User: My starting design is an 83-residue minibinder against fructose-like phosphotransferase enzyme IIB component 2, from Bacillota.

Target: MNIIAVTSCATGIAHTYMAATAIKKACRKKGYTCKVEMQGALGIEHELCVKDIEEADMIIFANDVGVLKSQRFEGYEDKIKHTNPHKVVKDPNSIFE

Starting design: GLNDVELKFIDEYEPRFKVIMDDFRAQPRPISAATVKRFLRKTVRAGRELLKKYPEAKEPARKIINIGMMALIKKAAKIKAQN

Computed backbone of the complex, before any changes:
């Protein structure tokens, strides 16, 4: 499976980064490919391109604030799972439930 | 995933960093190199003090402190570009 994610939180440092790491680790354990865009205090990092979004089997929004450049995801709503950074860092496998 | 102690560290660090960043944003312009260094030290100190309370959180603390310092540096550069 090809998994992509966007993480973001109000301060943009702790939960954003830790959630991205937790998602990547959980995907690795399942043998899934994973790319995680972080939207935080450092700006947008590892930005997802059109190809990443088109090829994704699952899209994870782990966010406490609105996702920047959300127009990229129009038409892919059926693939989007909504969660938050705190839940992801505490229980990374919850992204697959 | 992160255990309860590591999560407590994260939850307590973020508001401390928010205060540091808010104070940095309020500093008189122009922002000097000495001011940037002082606030970088505040960021490290806040993390190290909190590690005394939660010593098991050393690994996530190291990562979060580094990200906080990088965020201060990026903010300083953005302020300088506006002047």
């Amino acid at each position: 499976m090809n998994i992509i994610a966007v993480t973001s939180c109000a301060t943009g440092i702790a939960h954003t980064y830790m959630a991205a790491t937790a998602i990547k680790k959980a995907c690795r354990k399942k043998g899934y490919t994973c790319k995680v865009e972080m939207q935080g205090a450092l700006g947008i990092e590892h930005e997802l391109c059109v190809k990443d979004i088109e090829e994704a089997d699952m899209i994870i929004f782990a966010n406490d604030v609105g996702v920047l450049k959300s127009q990229r995801f129009e038409g892919y709503e059926d693939k989007i799972k909504h969660t938050n950074p705190h839940k992801v860092v505490k229980d990374p496998n919850s992204i697959f439930e | 995933g992160l255990n309860d102690v590591e999560l407590k560290f994260i939850d307590e660090y973020e508001p401390r960093f928010k205060v540091i960043m808010d104070d940095f944003r309020a500093q008189p312009r122009p922002i000097s190199a000495a001011t940037v260094k002082r606030f970088l030290r505040k960021t490290v100190r806040a993390g190290r003090e909190l590690l005394k309370k939660y010593p098991e959180a050393k690994e996530p603390a190291r990562k979060i402190i580094n990200i906080g310092m990088m965020a201060l540096i990026k903010k300083a550069a953005k302020i300088k570009a506006q002047n």

How does it sit on the target?

Advisor: Binder helix 1 lies against target Thr11, Ile13, Ala14 and His15 and, with the preceding loop, reaches target Val89 and Lys90. Helix 3 covers target Ile13, Ala14, Tyr17, Met18 and Leu42. All structures and binding effects here are computed estimates, presumably reasonable but not measured. Each mutant is built on the incumbent, the best design so far.

User: Is the Asp11→Lys, Phe17→Tyr mutant a stronger or weaker binder than the start?

Advisor: Weaker, by prediction. Binder Asp11 hydrogen-bonds to target His15, and Phe17 rests on target Ile13. Lysine reverses a charge and tyrosine adds a hydroxyl near a hydrophobic contact. Either could hurt, but the mutant has no reliable pose to inspect.

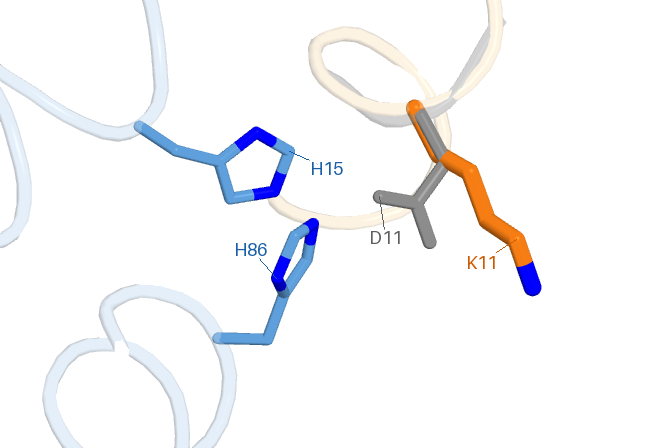
Asp11→Lys near target His15 and His86, with the old side chain gray, the new one orange and target residues blue. In every panel, a dashed line is a polar contact in that particular model; some don't hold up in repeat predictions, and the text doesn't count them.

User: Does Ile10→Lys favour binding or disfavour it?

Advisor: It is predicted to disfavour it. Binder Ile10 lies against target His15, and with lysine the placement becomes uncertain. A charge is probably hard to accommodate there.

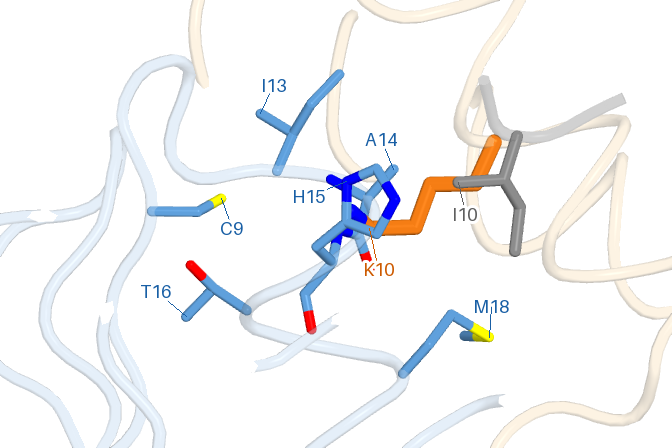
Ile10→Lys, overlaid on the earlier pose, near target Ala14, His15 and Met18.

User: Does Ile67→Leu strengthen or weaken binding?

Advisor: Neither; predicted binding stays about the same. Isoleucine touches target Ile13 and Tyr17, while leucine keeps only Tyr17. Either hydrophobic shape seems tolerable, and Ile67 stays.

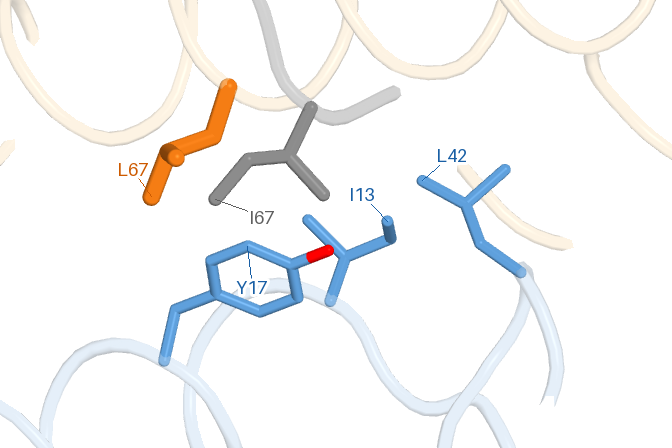
Ile67→Leu beside target Ile13, Tyr17 and Leu42.

User: Is the Lys18→Leu, Pro60→Arg mutant stronger or weaker than the incumbent?

Advisor: Weaker in the model. Binder Lys18 leans on target Thr11, and Pro60 grazes target Met18. The mutant cannot be placed reliably, and these modest contacts do not explain the loss.

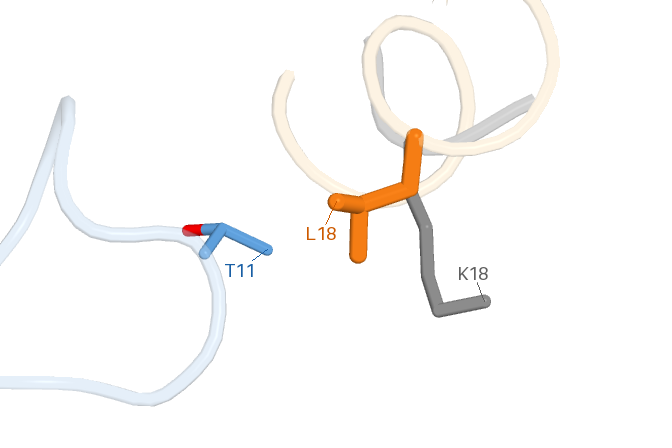
Lys18→Leu, overlaid on the earlier pose, near target Thr11.

User: Do Asp11→Met and Ala71→Leu favour binding or disfavour it?

Advisor: They are expected to disfavour it, and no clear pose emerges. Methionine is a poor replacement for aspartate as a hydrogen-bond partner of target His15. Leucine might also crowd target Ile13, Ala41 and Leu42, which the alanine only brushes.

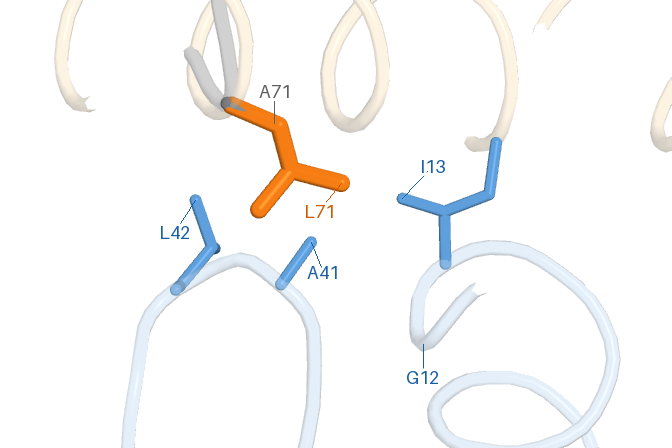
Ala71→Leu, overlaid on the earlier pose, near target Ile13, Ala41 and Leu42.

User: What do Gly1→Leu and Ile64→Gln do?

Advisor: They are predicted to weaken binding, leaving the pose unsettled. Binder Gly1 only skims target Val89, Lys90 and Pro92, whereas Ile64 sits on target Ala14 and Met18. A polar amide may suit that nonpolar patch poorly, though neither substitution is tested alone.

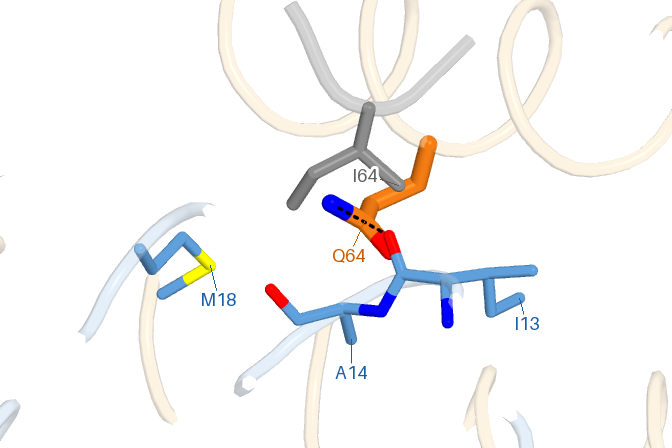
Ile64→Gln beside target Ile13, Ala14 and Met18.

User: Is the Asp4→Trp, Asp11→Tyr mutant stronger or weaker?

Advisor: Weaker, as computed, with no dependable pose. Binder Asp4 lightly touches target Lys90, and Asp11 bonds to target His15. Bulky aromatics replace two carboxylates, plausibly a poorer match for lysine and histidine.

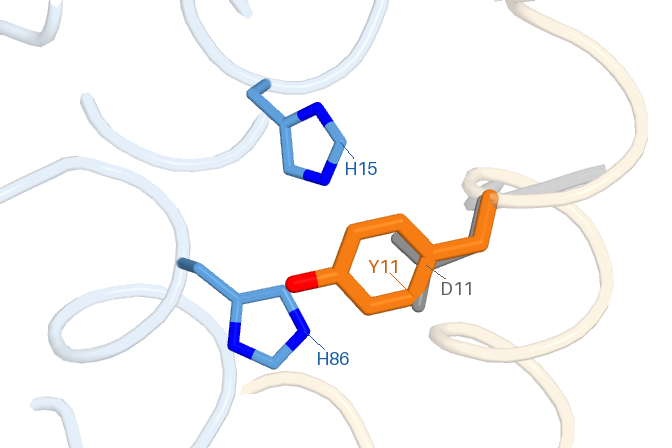
Asp11→Tyr, overlaid on the earlier pose, near target His15 and His86.

User: Do Leu7→Gly and Glu14→Gln favour binding or disfavour it?

Advisor: They disfavour it in the prediction, and the docking is uncertain. Glycine removes the side chain covering target Val89 and Lys90 and can loosen a helix. Binder Glu14 hydrogen-bonds to target Thr11 and His15 and the backbone of Ala14 and His15. Neutral glutamine may hold that network less well.

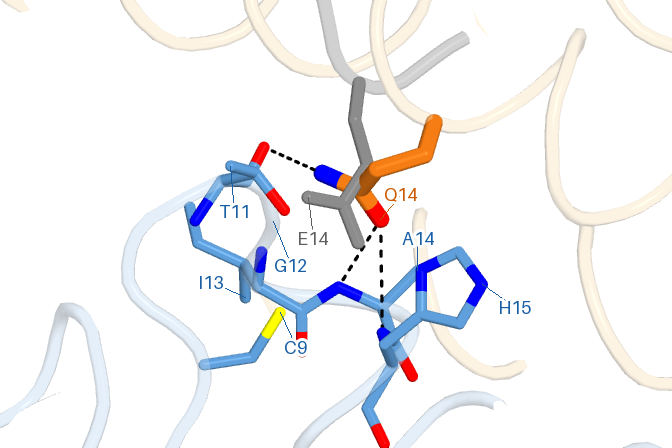
Glu14→Gln beside target Thr11, Ala14 and His15.

User: Do Leu7→Lys and Tyr13→Phe strengthen or weaken binding?

Advisor: They are predicted to weaken it, with no trustworthy placement. Binder Tyr13 has no steady target contact, so suspicion falls on the lysine, which brings positive charge to where leucine meets target Val89 and Lys90.

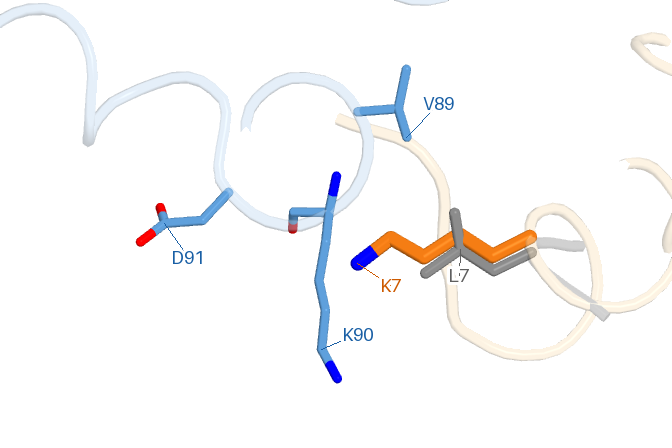
Leu7→Lys, overlaid on the earlier pose, near target Val89, Lys90 and Asp91.

User: Is the Ile64→Leu mutant stronger or weaker?

Advisor: Neither; it is modelled about on par with the incumbent, still the starting design. Leucine keeps the contacts with target Ala14 and Met18, suggesting that branching matters little here. Ile64 stays.

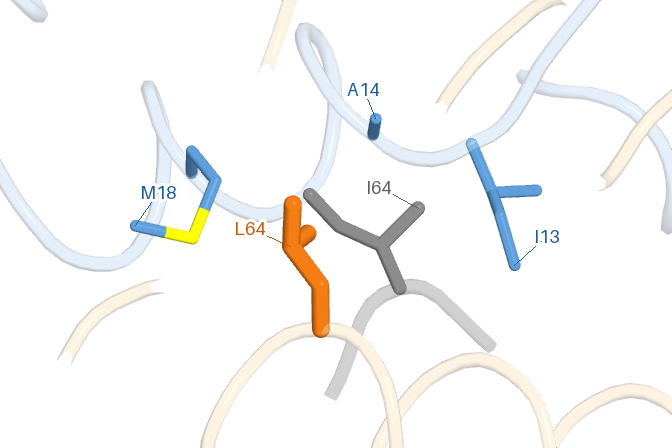
Ile64→Leu beside target Ile13, Ala14 and Met18.

User: Do Leu7→Met and Tyr13→Phe favour binding or disfavour it?

Advisor: They are predicted to favour it, and both enter the incumbent. Methionine keeps target Val89 and Lys90 and adds His86, probably because it is longer and more flexible than leucine. Binder Phe13 makes no steady contact. It also appears in the Lys7 mutant, so methionine outranks lysine, though Phe13 may contribute to the gain.

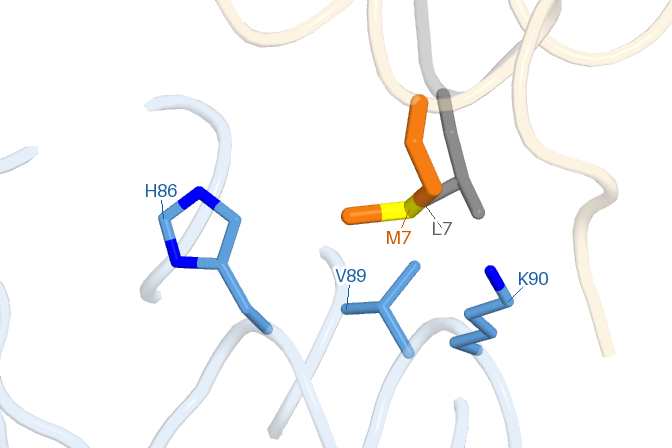
Leu7→Met beside target His86, Val89 and Lys90.

User: What do Ile10→Ser and Lys75→Leu do?

Advisor: They are predicted to weaken binding. In the incumbent, Ile10 touches target His15 and Lys75 touches target Leu42; the mutant's contacts are uncertain. Small, polar serine may give up needed packing, consistent with the result for lysine at position 10.

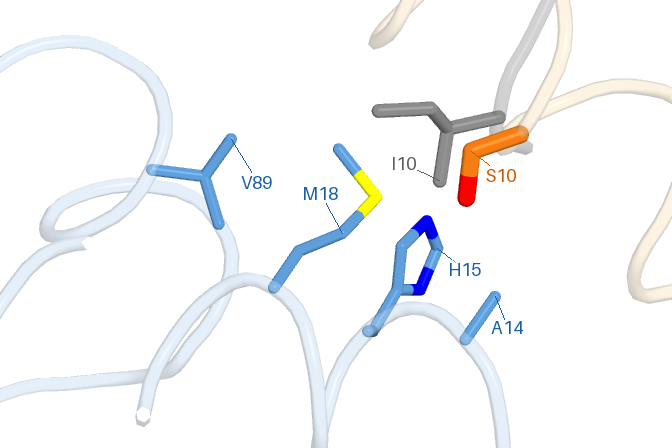
Ile10→Ser beside target Ala14, His15, Met18 and Val89.

User: Is the Phe17→Gln, Lys75→Leu mutant stronger or weaker?

Advisor: Far stronger by prediction, and it becomes the incumbent. Glutamine gives up phenylalanine's contact with target Ile13, which binder Ile67 now picks up, and binder Lys74 gains a hydrogen bond to target Tyr17. Leu75 keeps the contact with target Leu42, now as a fully nonpolar partner. Helix 3 may settle better, but the credit cannot be divided. The result does suggest that serine is the problem in the previous mutant.

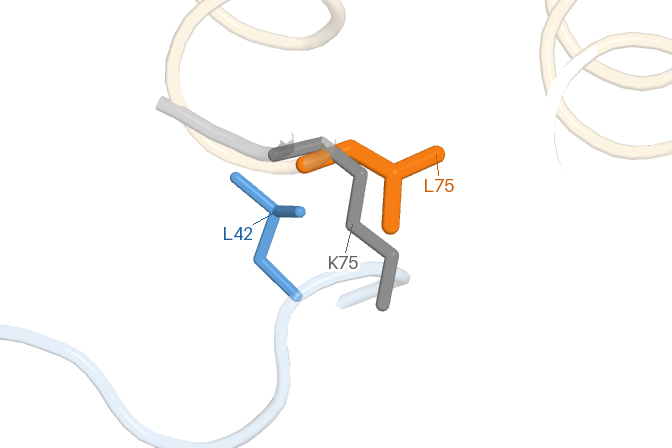
Lys75→Leu beside target Leu42.

User: Do Met7→Asn and Ala71→Val favour binding or disfavour it?

Advisor: They strongly disfavour it in the model. Short, polar asparagine only grazes target His15, Val89 and Lys90, losing methionine's packing. Valine meets target Tyr17 and Leu42 where alanine meets Ile13. Binder Asp11 and Lys74 lose their hydrogen bonds to target His15 and Tyr17, and Lys63 leaves target Met18, so both helices seem disturbed.

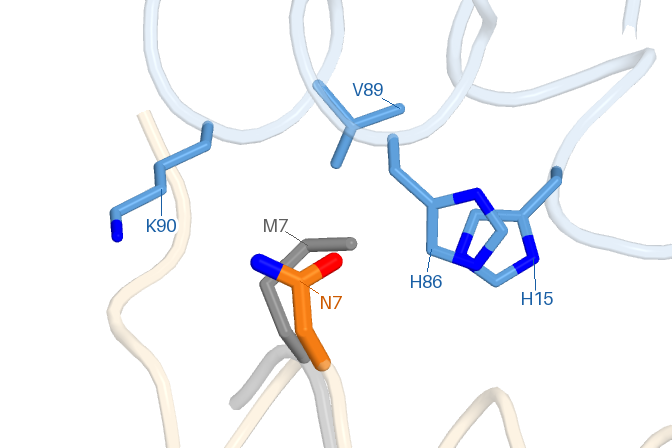
Met7→Asn beside target His15, His86, Val89 and Lys90.

User: Do Lys18→Tyr and Lys78→Ile strengthen or weaken binding?

Advisor: Neither; predicted binding is about level, so both lysines stay. Tyrosine makes fuller contact with target Thr11, while isoleucine rests against target Leu42 but loses lysine's hydrogen bond to its backbone. Gain and loss may cancel.

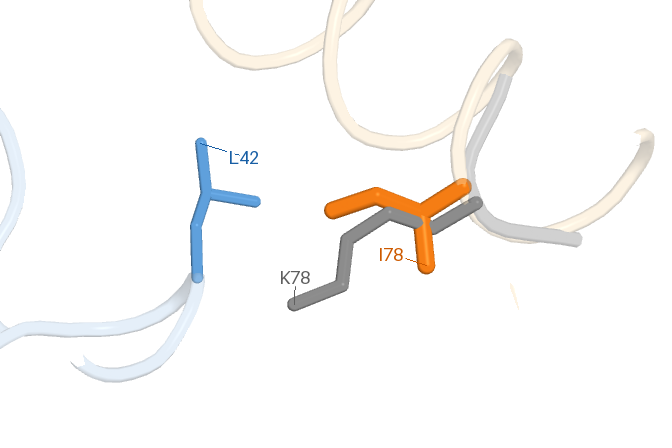
Lys78→Ile beside target Leu42.

User: Is the Met7→Glu, Asp11→Thr mutant stronger or weaker?

Advisor: Far weaker, as computed. Threonine loses aspartate's hydrogen bonds to target His15 and His86. Glutamate takes them over but drops methionine's contact with target Val89. Although binder Ile10 gains target Met18, Ile64 loses it, and Ile67 and Ala71 leave target Ile13. Relocated hydrogen bonds apparently cannot make up for the lost packing.

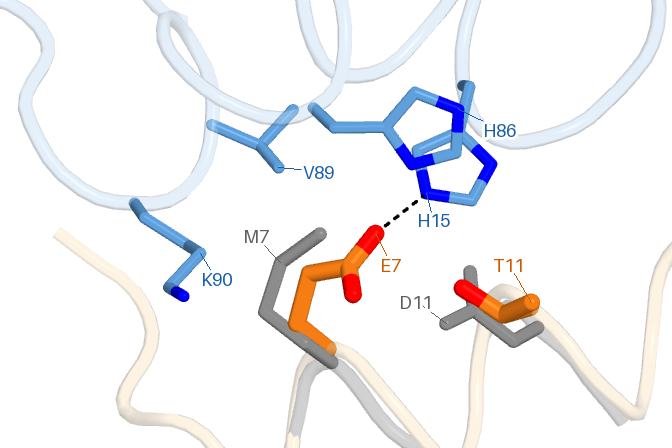
Met7→Glu and Asp11→Thr beside target His15, His86, Val89 and Lys90.

User: Do Asp11→Asn and Glu14→Lys favour binding or disfavour it?

Advisor: They are expected to disfavour it heavily, and no credible pose remains. The incumbent's Asp11 bonds to target His15 and His86, and its Glu14 to His15 and the backbone of target Ile13, Ala14 and His15. Backbone NH groups where a loop enters a helix suit a carboxylate, and lysine cannot accept their hydrogen bonds. Asparagine's missing charge may add to the loss.

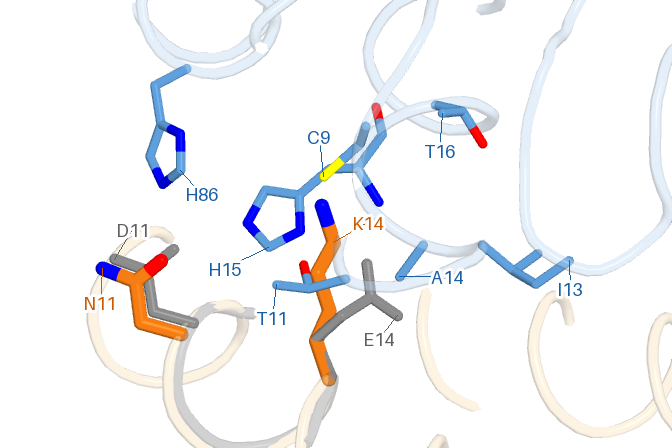
Glu14→Lys and Asp11→Asn, overlaid on the earlier pose, near target Ile13, Ala14, His15 and His86.

User: Does Ile10→Leu strengthen or weaken binding?

Advisor: It is predicted to strengthen it, and is kept. Isoleucine touches target His15, while leucine also reaches Ala14 and Met18. Binder Lys63 gains target Thr21, and Ile67 gains target Ala14. Branching farther from the backbone probably fills this space better.

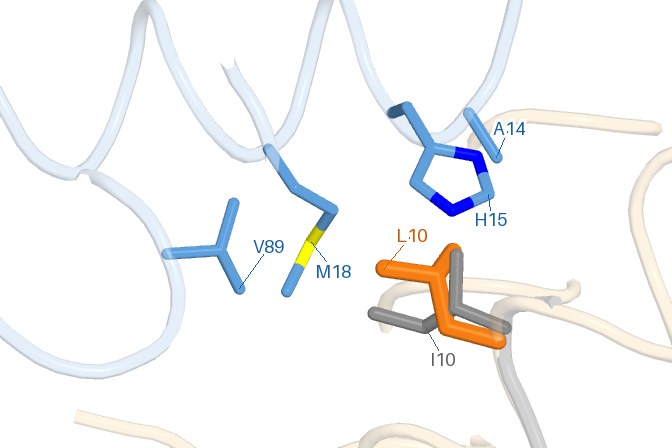
Ile10→Leu beside target Ala14, His15, Met18 and Val89.

User: Where does that leave the design?

Advisor: The overall best carries Leu7→Met, Ile10→Leu, Tyr13→Phe, Phe17→Gln and Lys75→Leu. It is predicted to bind far better than the start, with a confidently modelled interface.

Final design: GLNDVEMKFLDEFEPRQKVIMDDFRAQPRPISAATVKRFLRKTVRAGRELLKKYPEAKEPARKIINIGMMALIKLAAKIKAQN

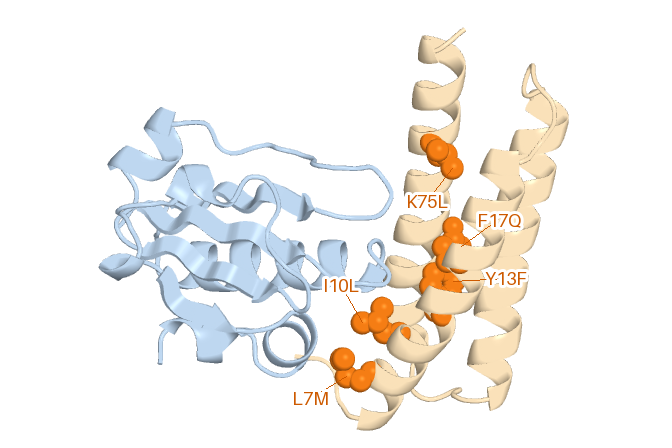
The final complex, with the target pale blue, the binder pale orange and side chains that differ from the start as orange spheres.

User: What does this target want from a binder?

Advisor: The predictions favour two carboxylates amid hydrophobic packing. Binder Glu14 engages the backbone of target Ala14 and His15, and Asp11 bonds to His15. Every mutant replacing either fares worse, though each carries two substitutions.

Around them, the predictions prefer methionine at binder position 7, against target His86, Val89 and Lys90, and leucine at 10, against target Ala14, His15 and Met18. On helix 3, isoleucine or leucine serves at 64 and 67, covering target Met18 and Tyr17. Binder Leu75 and Lys78 meet target Leu42, while Lys74 bonds to target Tyr17 and forms a salt bridge with target Glu45.

They argue against losing either carboxylate, putting polar or charged side chains at binder positions 7 and 10, and, less certainly, making 64 polar or enlarging Ala71.